Redesigning a helical minibinder against TsaE

The surface this binder covered combined a strand edge, loops bearing exposed tyrosines, and a helical patch where acidic side chains surrounded a small hydrophobic spot. It belonged to the tRNA threonylcarbamoyladenosine biosynthesis protein TsaE from Alkalibaculum.

Target sequence: MKLRSNSPNETYDLGFTLGSYIEWGLIVCIEGEMGAGKTALSQGIIRGLGVVEKYITSPTYTLVNEYKVRDLSIYHFDVYRVGDYDELSAIGFEEYFNEGSIVVIEWADMIRENLPDNSIWINIERVDHENLREISIKGIEKLKKPLREELRKWEKI

Starting binder, 87 residues: EAEREQARRIALFQRRQERVSRRIRRRVRRAGGRDRREARELLRRRARVLARLIEDHRAGIARDPEAFSEAQYQLIAFLERLIAEGQ

Predicted complex (target, then binder):
């Protein structure tokens, strides 16, 4: 499924819509070049999951930020500075995946081979116009069906 | 407040990292042969990752010391302690 965003605010709002339809136990993998909008998308997703904390920030210095919404744990990773999967494993990365959590990973393509096949993959790319972004989703069938209807308003022919 | 929310998230990270360190060190003490060697190698990889986090924090502080919270300064000392304990 291909979607379009015309601004950082639209990218955030798309993320919010996605987050509202994500079920527990899923892994949301985000890829794209630096400056494409991965952080705005991630912030939207995390807010759409129900996080009420005032600030949702990139986990640059801890590799991961944790949020909680009732019994759901939400883990936001940025793996840009990690050398390989073994380094993530050395800080307990596998402990974050379970039925009571949702994991959102920025720069996930750097560890693609170590992630489950059933994860959701979101690619965000710059296109020729200044603020225009093209957003592709693989694994959308793992999301609630009403989401597909909600996402049609973001589609471009 | 932003600093209070950040401090809470840092404390959760610290608690998890203490648990991970204890698990790996326990393996080193109780395992034999190949299993012990593998656990020691994991400690070495862990030390490299933790050192990189320290370096990133210090570089960020050098650029803008006023942007860093007390919890972030204390995290550096915490990470240094974990590295030393794994030696």
């Amino acid at each position: 499924m291909k979607l379009r965003s015309n601004s950082p605010n639209e990218t955030y709002d798309l993320g919010f819509t996605l987050g509202s339809y994500i079920e527990w136990g899923l892994i949301v993998c985000i890829e794209g070049e630096m400056g494409a909008g991965k952080t705005a998308l991630s912030q939207g997703i995390i807010r759409g999951l129900g996080v009420v904390e005032k600030y949702i920030t990139s986990p640059t210095y801890t590799l991961v930020n944790e949020y909680k919404v009732r019994d759901l744990s939400i883990y936001h990773f940025d793996v840009y500075r990690v050398g390989d999967y073994d380094e993530l494993s050395a800080i307990g990365f596998e402990e974050y995946f379970n039925e009571g959590s949702i994991v959102v990973i920025e720069w996930a393509d750097m560890i693609r081979e170590n992630l489950p096949d059933n994860s959701i993959w979101i690619n965000i790319e710059r296109v020729d116009h200044e603020n225009l972004r093209e957003i592709s989703i693989k694994g959308i069938e793992k999301l609630k069906k009403p989401l597909r209807e909600e996402l049609r308003k973001w589609e471009k022919i | 407040e932003a600093e209070r929310e950040q401090a809470r998230r840092i404390a959760l990270f610290q608690r998890r990292q203490e648990r991970v360190s204890r698990r790996i060190r326990r393996r080193v003490r109780r395992a034999g042969g190949r299993d012990r060697r593998e656990a020691r190698e994991l400690l070495r990889r862990r030390a490299r990752v933790l050192a990189r986090l320290i370096e990133d924090h210090r570089a960020g502080i050098a650029r803008d010391p006023e942007a860093f919270s007390e919890a972030q300064y204390q995290l550096i000392a915490f990470l240094e302690r974990l590295i030393a304990e794994g030696q």

All structures and changes in binding described here were computed, and none was measured. Each step applied several binder edits together to the template, meaning the best design so far, so explanations involving single residues are inferences.

Step 1. The first set was p.Glu5Tyr/p.Arg8Tyr/p.Arg9Thr/p.Phe13Leu, all in helix 1. Both arginines had formed salt bridges with target Glu53, Glu5 had hydrogen-bonded to the target backbone at Lys54 and Tyr55, and Phe13 had covered target Thr62 and Val64. The modelled interface deteriorated. The salt bridges and backbone bonds disappeared, and Leu13 reached only Thr62. Removing so many interactions without replacement probably explained the loss.

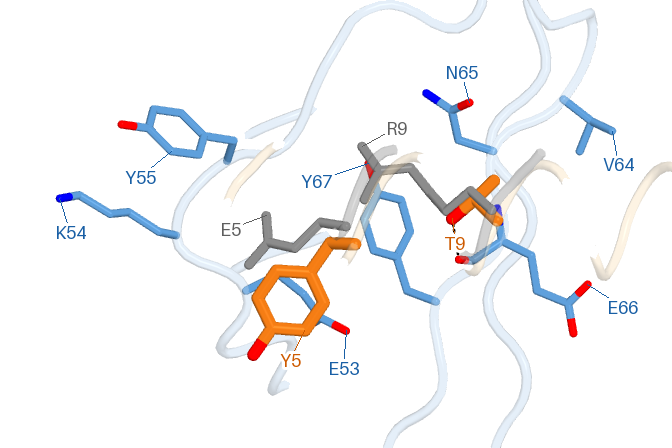
Close-up of p.Arg9Thr/p.Glu5Tyr near target Glu53, Tyr55 and Asn65, with old side chains gray, new ones orange and target residues blue. These views use one predicted model apiece and draw its polar contacts as dashes; a bond that most other predictions lack is treated as absent in the text.

Step 2. In p.Ala2Ser/p.Leu12Gln/p.Arg52Tyr/p.Leu53Ile, the outgoing Ala2, Leu12 and Leu53 had rested on target Tyr55, Glu66 and Leu63, respectively. Arg52 had linked the target's Glu87 side chain and Arg81 backbone. This was a far poorer predicted binder. The complex could not be placed reliably, so no new contacts could be read. Losing the charge at position 52 was one plausible cause.

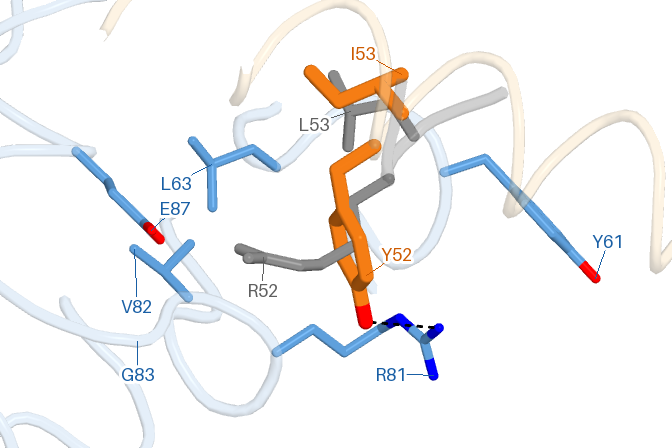
Close-up of p.Arg52Tyr/p.Leu53Ile with target Leu63, Arg81 and Glu87.

Step 3. Next came p.Ala2Arg/p.Arg9His/p.Val20His/p.Leu42Thr. Arg9 had paired with target Glu53 while lying against Asn65 and Tyr67; the other three had touched target Tyr55, Ile91 and Ala90, respectively. The result was a predicted gain, and this design became the template. His9 hydrogen-bonded to the backbone of target Glu66, while His20 bonded to target Glu95 and the backbone of Ala90 and Gly92. Arg2 and Thr42 kept their predecessors' partners. The new hydrogen bonds apparently outweighed the lost salt bridges, including that from binder Arg16 to target Glu95.

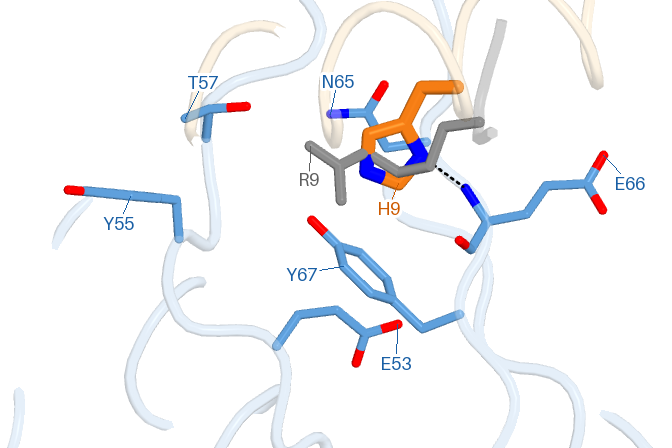
Close-up of p.Arg9His with target Glu53, Asn65, Glu66 and Tyr67.

Step 4. The edits were p.Glu5Ala/p.Ile24Thr/p.Arg46Ala/p.Leu53Gln. Glu5 had bonded to the target backbone at Lys54 and Tyr55, and Arg46 to that of Ala90. Ile24 had grazed target Ala90, and Leu53 had met target Leu63. Predicted binding was essentially unchanged, so the template stayed. Both alanines gave up backbone bonds, but Gln53 made one to target Tyr61 and His9 gained a bond to target Tyr67. Gains and losses may have cancelled.

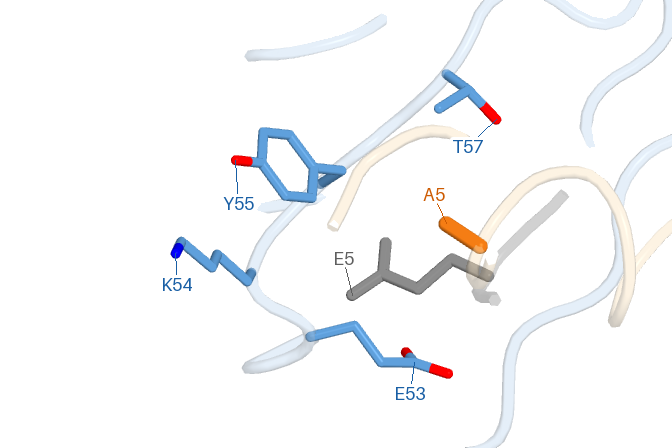
Close-up of p.Glu5Ala with target Lys54, Tyr55 and Thr57.

Step 5. Before p.Arg2Ile/p.Arg8Tyr/p.Gln17Leu/p.Arg23Asn, Arg2 had leaned on target Tyr55, Arg8 and Arg23 had paired with target Glu53 and Glu95, and Gln17 had bonded to the backbone of target Ile91. The modelled interaction got weaker. Ile2 still touched Tyr55, but both salt bridges vanished, and Leu17 could only rest against Ile91. Stripping positive charge probably suited this acidic surface poorly.

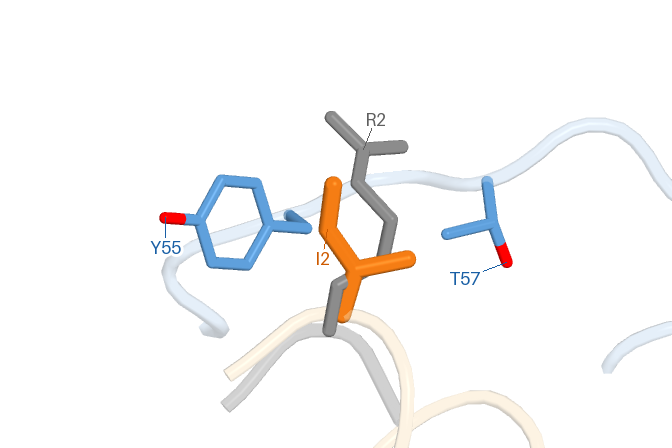
Close-up of p.Arg2Ile with target Tyr55 and Thr57.

Step 6. The set p.Arg16Leu/p.Arg45Lys/p.Val49Ala/p.Leu50Ala spanned two helices. Arg16 had formed a salt bridge with target Glu66, bonded to Tyr75 and lain against Tyr96. In helix 2, Arg45 had touched target Asp86, Val49 had sat on Glu87 and Ile91, and Leu50 had brushed Ile91. A large predicted loss followed. Leu16 retained only Tyr96, and binder Phe13 lost its contacts. Lys45 and Ala49 stayed engaged, making the missing polar network at position 16 the leading suspect.

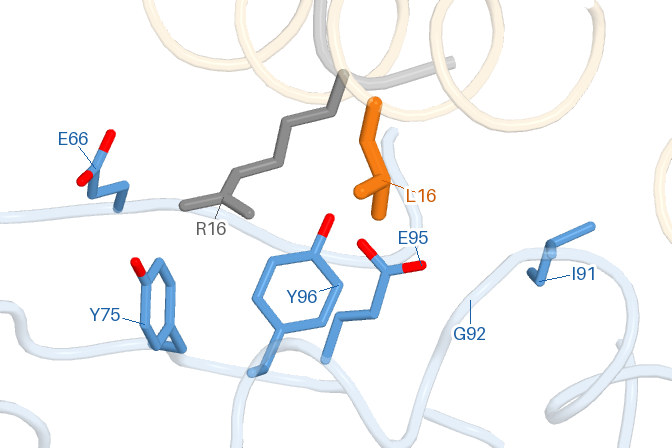
Close-up of p.Arg16Leu with target Glu66, Tyr75 and Tyr96.

Step 7. With p.Leu12Arg/p.Arg16Thr/p.Arg23Thr/p.Phe68Leu, the same Arg16 network was involved, along with Leu12 on target Glu66, Arg23 paired with target Glu95, and Phe68 on target Tyr61. The design was expected to be a much weaker binder. Thr16 reached only Tyr96, Thr23 had no lasting partner, and Leu68 hardly met Tyr61. Arg12 touched Glu66 without forming a salt bridge, so a nearby arginine apparently could not stand in for Arg16.

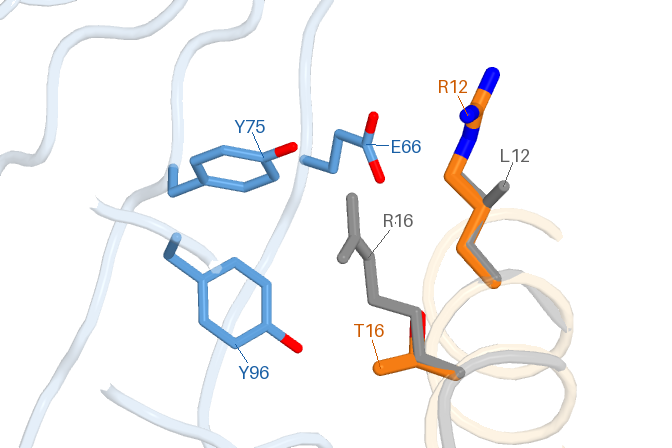
Close-up of p.Arg16Thr/p.Leu12Arg with target Glu66, Tyr75 and Tyr96.

Step 8. This step made p.His9Arg/p.Gln17Val/p.His20Phe/p.Leu53Met. His9, Gln17 and His20 had all hydrogen-bonded to the target backbone, at Glu66, Ile91 and Ala90/Gly92, respectively, while Leu53 had contacted target Leu63. The modelled interface deteriorated sharply. Arg9 bonded to the backbone of target Tyr55 instead, Val17 lost contact, and Met53 left Leu63. Phe20 covered the histidine's patch but could not hydrogen-bond, suggesting that this site needed polar atoms as well as shape.

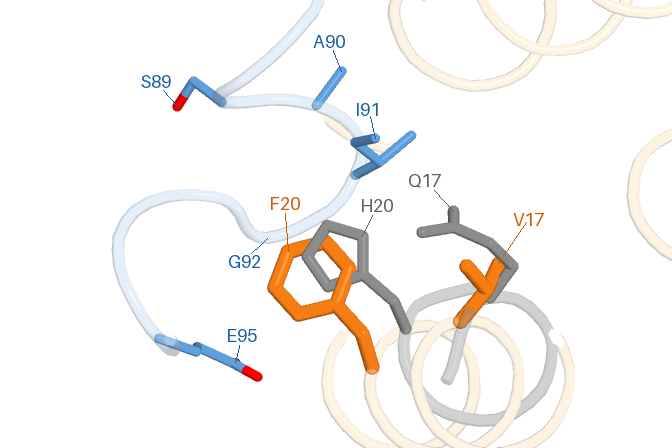
Close-up of p.His20Phe/p.Gln17Val with target Ala90, Ile91, Gly92 and Glu95.

Step 9. In p.Glu1Asp/p.His9Arg/p.Gln17Val/p.Glu55Ala, the backbone-binding His9 and Gln17 were again replaced. Binder Glu1 had touched target Lys54, and binder Glu55 had had no regular partner. The outcome was a much poorer predicted binder. Arg9 recovered its salt bridge to target Glu53 but missed the Glu66 backbone, and Val17 was again disengaged. The edits shared with step 8 were the likely cause, though their effects could not be separated.

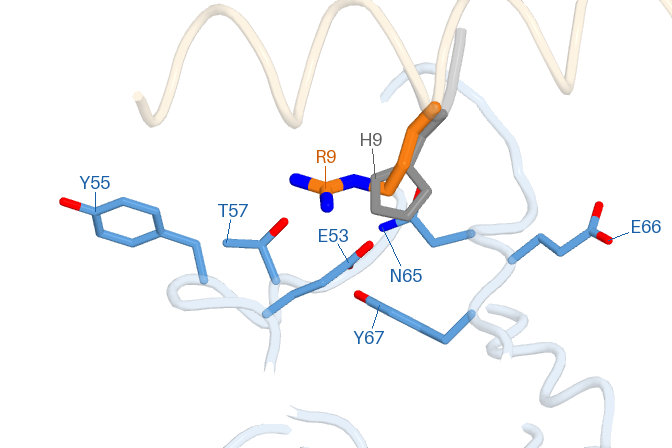
Close-up of p.His9Arg with target Glu53, Asn65 and Glu66.

Step 10. The next combination was p.Phe13Val/p.Arg16Lys/p.Ile24Met/p.Leu75Met. Phe13 had covered target Thr62 and Val64, and Arg16 had bridged target Glu66 and Tyr75; Ile24 and Leu75 had made only glancing contacts. The modelled interaction became far weaker. Val13 touched only target Leu63, and neither methionine engaged. Lys16 lay against target Tyr75 and Tyr96 without the salt bridge or hydrogen bond, suggesting that arginine's reach and branched tip mattered beyond its charge.

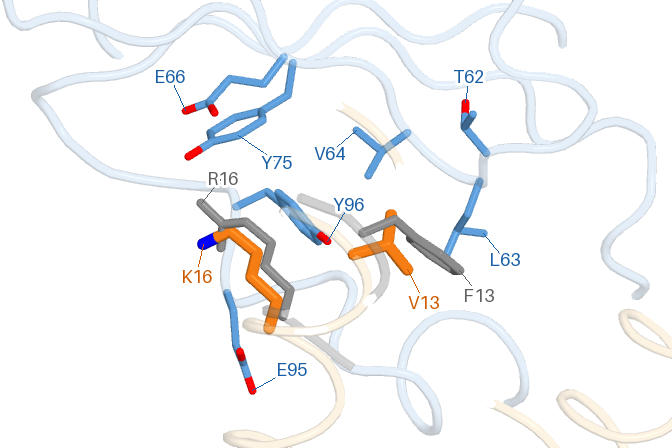
Close-up of p.Arg16Lys/p.Phe13Val with target Leu63, Val64, Glu66 and Tyr75.

Step 11. The pair p.His9Gln/p.His57Leu replaced one histidine that had bonded to the backbone of target Glu66 and another that had rested on target Tyr61. The modelled interface improved, and both edits entered the template. Gln9 preserved the backbone bond, Leu57 stayed on Tyr61, and binder Asp56 regained contact with that ring. Leucine may have suited the aromatic surface better, but the contacts changed too little to credit either edit.

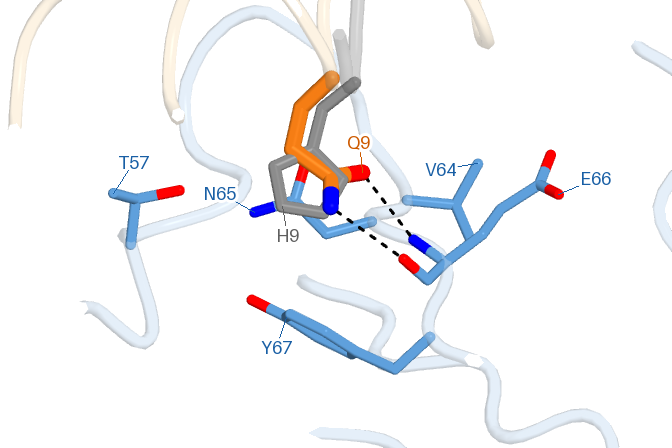
Close-up of p.His9Gln with target Asn65, Glu66 and Tyr67.

Step 12. Then came p.Arg2Ala/p.Ile10Arg/p.Phe13Tyr/p.Arg16Lys. Arg2 had touched target Tyr55, Phe13 had sat on target Thr62 with Ile10 just in reach of it, and Arg16 had engaged target Glu66, Glu95 and Tyr75. The predicted loss was large. Ala2 scarcely reached Tyr55, Arg10 found no partner, and Tyr13 shifted to target Val64. Lys16 again made none of the arginine's polar interactions, supporting the reading of step 10.

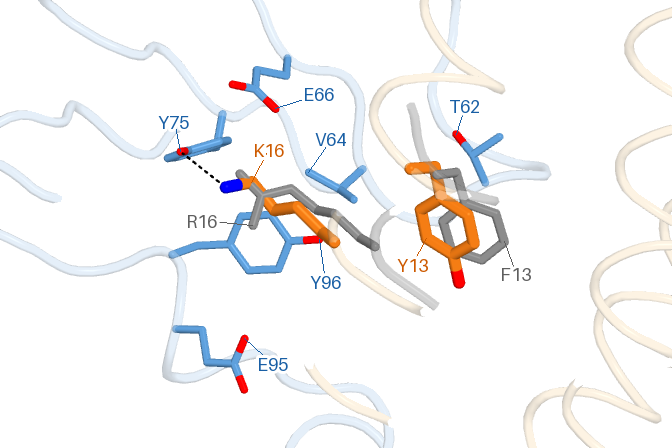
Close-up of p.Arg16Lys/p.Phe13Tyr with target Val64, Glu66, Tyr75 and Glu95.

Step 13. The edits were p.Arg8Ala/p.Gln9Arg/p.Arg46Met/p.Asp56Asn. Arg8 and Asp56 had formed salt bridges with target Glu53 and Arg81, while Gln9 and Arg46 had bonded to the backbone of target Glu66 and Ala90. This design was expected to bind far more weakly. Ala8 lost contact, and Arg9, Met46 and Asn56 still touched the target but without those bonds. The damage was probably spread across both helices.

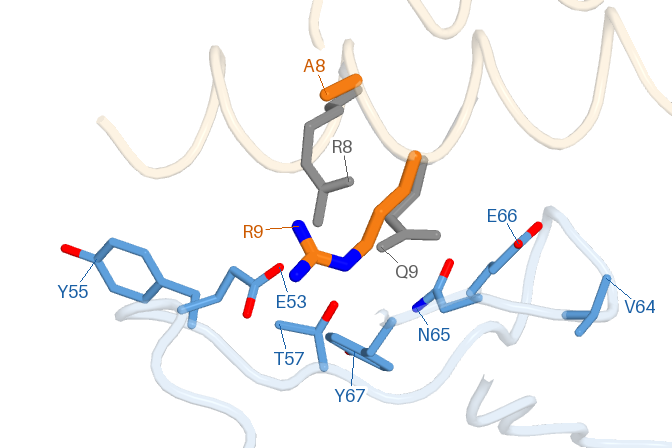
Close-up of p.Gln9Arg/p.Arg8Ala with target Glu53, Asn65 and Glu66.

Step 14. In p.Arg2Tyr/p.Val49His, Arg2 had lain on target Tyr55, and Val49 had nestled against target Glu87 and Ile91. The modelled interface deteriorated greatly. Tyr2 kept Tyr55 and added target Thr57. His49 left Ile91 for target Asp86, Glu87 and Ala90, while binder Arg45 lost its salt bridge to Asp86 and binder Thr42 came off Ala90. The bulkier, polar ring probably disturbed the seating of helix 2.

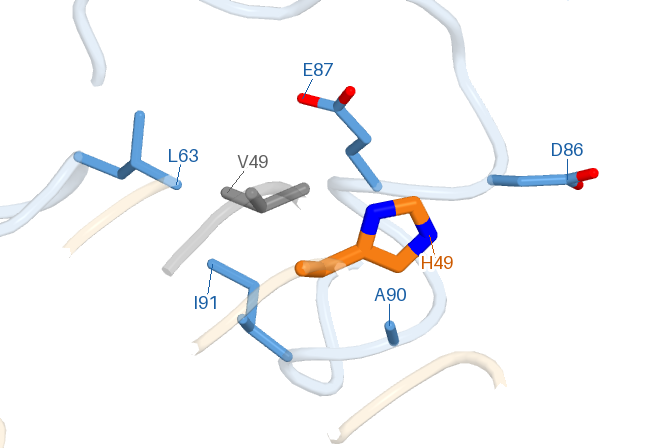
Close-up of p.Val49His with target Asp86, Glu87, Ala90 and Ile91.

Step 15. For p.Glu5Asp/p.Leu75Asp, the outgoing Glu5 had touched target Tyr55 and Thr57, and Leu75 had skimmed target Tyr61. The modelled interaction stayed about level, and neither edit was kept. Asp5 bonded to the Tyr55 backbone, and Asp75 remained marginal. Both positions seemed to tolerate these changes, perhaps because they lay at the rim.

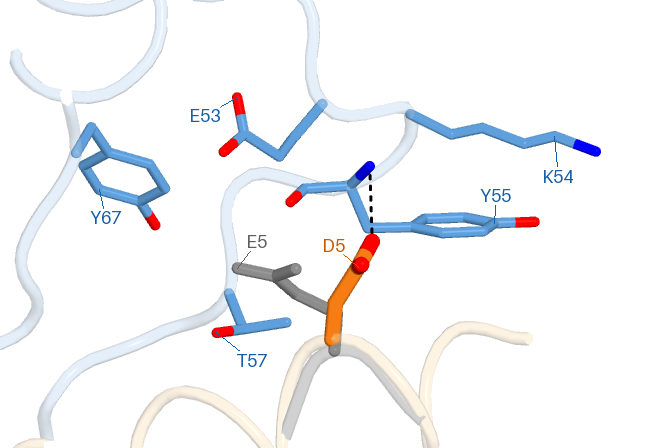
Close-up of p.Glu5Asp with target Tyr55 and Thr57.

Step 16. The set was p.Glu5Ala/p.Gln6Glu/p.Ser21His/p.Leu53Gln. Glu5 had met target Tyr55 and Thr57, Gln6 had grazed Thr57, Ser21 had had no steady partner, and Leu53 had contacted target Tyr61 and Leu63. This was a better predicted binder and became the template. Gln53 bonded to the Tyr61 backbone while still touching Leu63, Glu6 settled on Thr57, and Ala5 and His21 made little or no contact. The new bond plausibly helped, although Ala5 and Gln53 had also appeared in the neutral step 4, so the accompanying residues probably mattered.

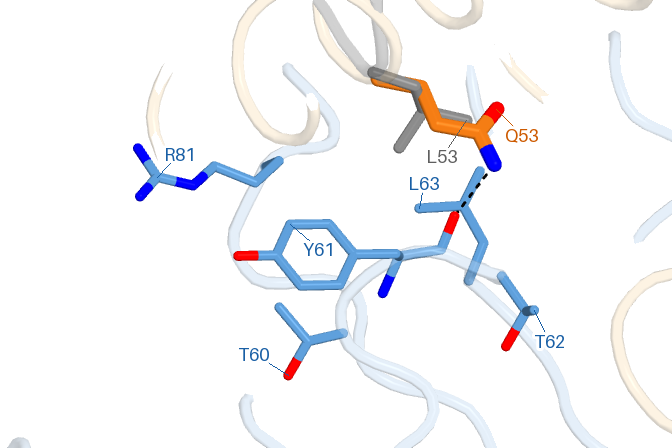
Close-up of p.Leu53Gln with target Tyr61 and Leu63.

Step 17. In p.Ala5Gly/p.Glu6Asp/p.Gln9Glu/p.Val49Ile, Ala5 and Glu6 had been near target Thr57, Gln9 had bonded to the Glu66 backbone, and Val49 had sat on target Glu87 and Ile91. A large predicted loss resulted. Gly5 and Asp6 withdrew, Glu9 bonded to target Thr57 and Tyr67 instead, and Ile49 additionally reached target Leu63 and Val82. Those extra contacts did not compensate. A negative charge near target glutamates, crowding at position 49 or glycine's effect on the helix could each have contributed.

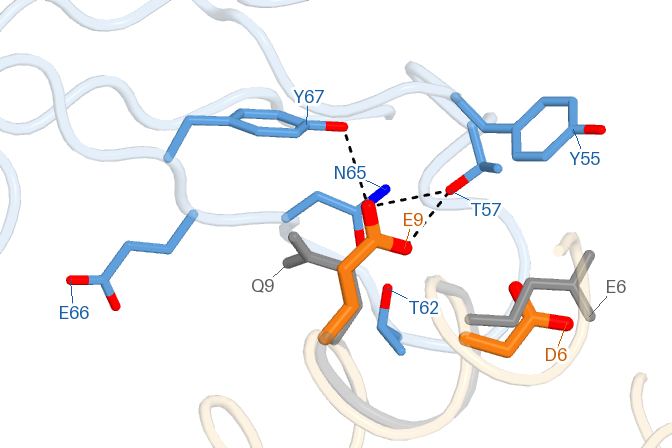
Close-up of p.Gln9Glu/p.Glu6Asp with target Thr57, Glu66 and Tyr67.

The best design was the one from step 16, carrying the edits of steps 3, 11 and 16. It had a confidently modelled interface and was a far better predicted binder than the start.

Final sequence: ERERAEARQIALFQRRQERHHRRIRRRVRRAGGRDRREARETLRRRARVLARQIEDLRAGIARDPEAFSEAQYQLIAFLERLIAEGQ

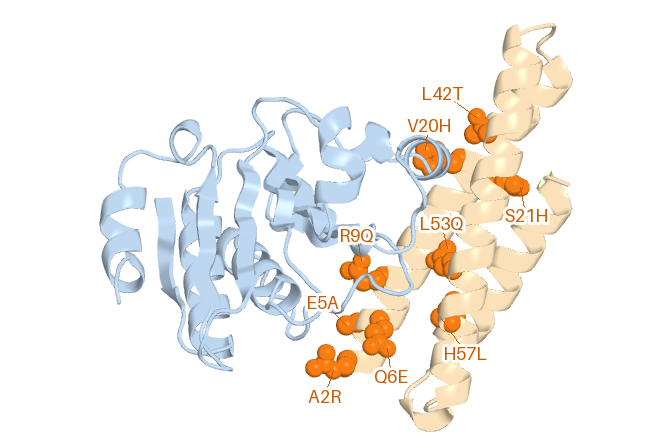
The final complex, with the target pale blue, the binder pale orange and side chains that differ from the start as orange spheres.

For this target, the predictions favored polar side chains that reached its exposed backbone. On binder helix 1, that meant neutral glutamine or histidine at position 9 for target Glu66, and Gln17 for target Ile91. Alongside them, Arg16 linked target Glu66, Tyr75 and Tyr96, His20 bonded to target Glu95, and Phe13 covered target Thr62 to Val64.

On helix 2, the favored arrangement was a compact Val49 on target Ile91, surrounded by arginines at 45, 48 and 52 facing target Asp86 and Glu87. Binder Asp56 paired with target Arg81, while Gln53, Leu57 and the loop residue Phe68 held target Tyr61. Binder positions 5 and 75 allowed some variation.

Although no edit was tested alone, the predictions argued against replacing binder Arg16, even with lysine, putting a charge at position 9, making positions 17 or 20 hydrophobic, or departing from Phe13 and Val49.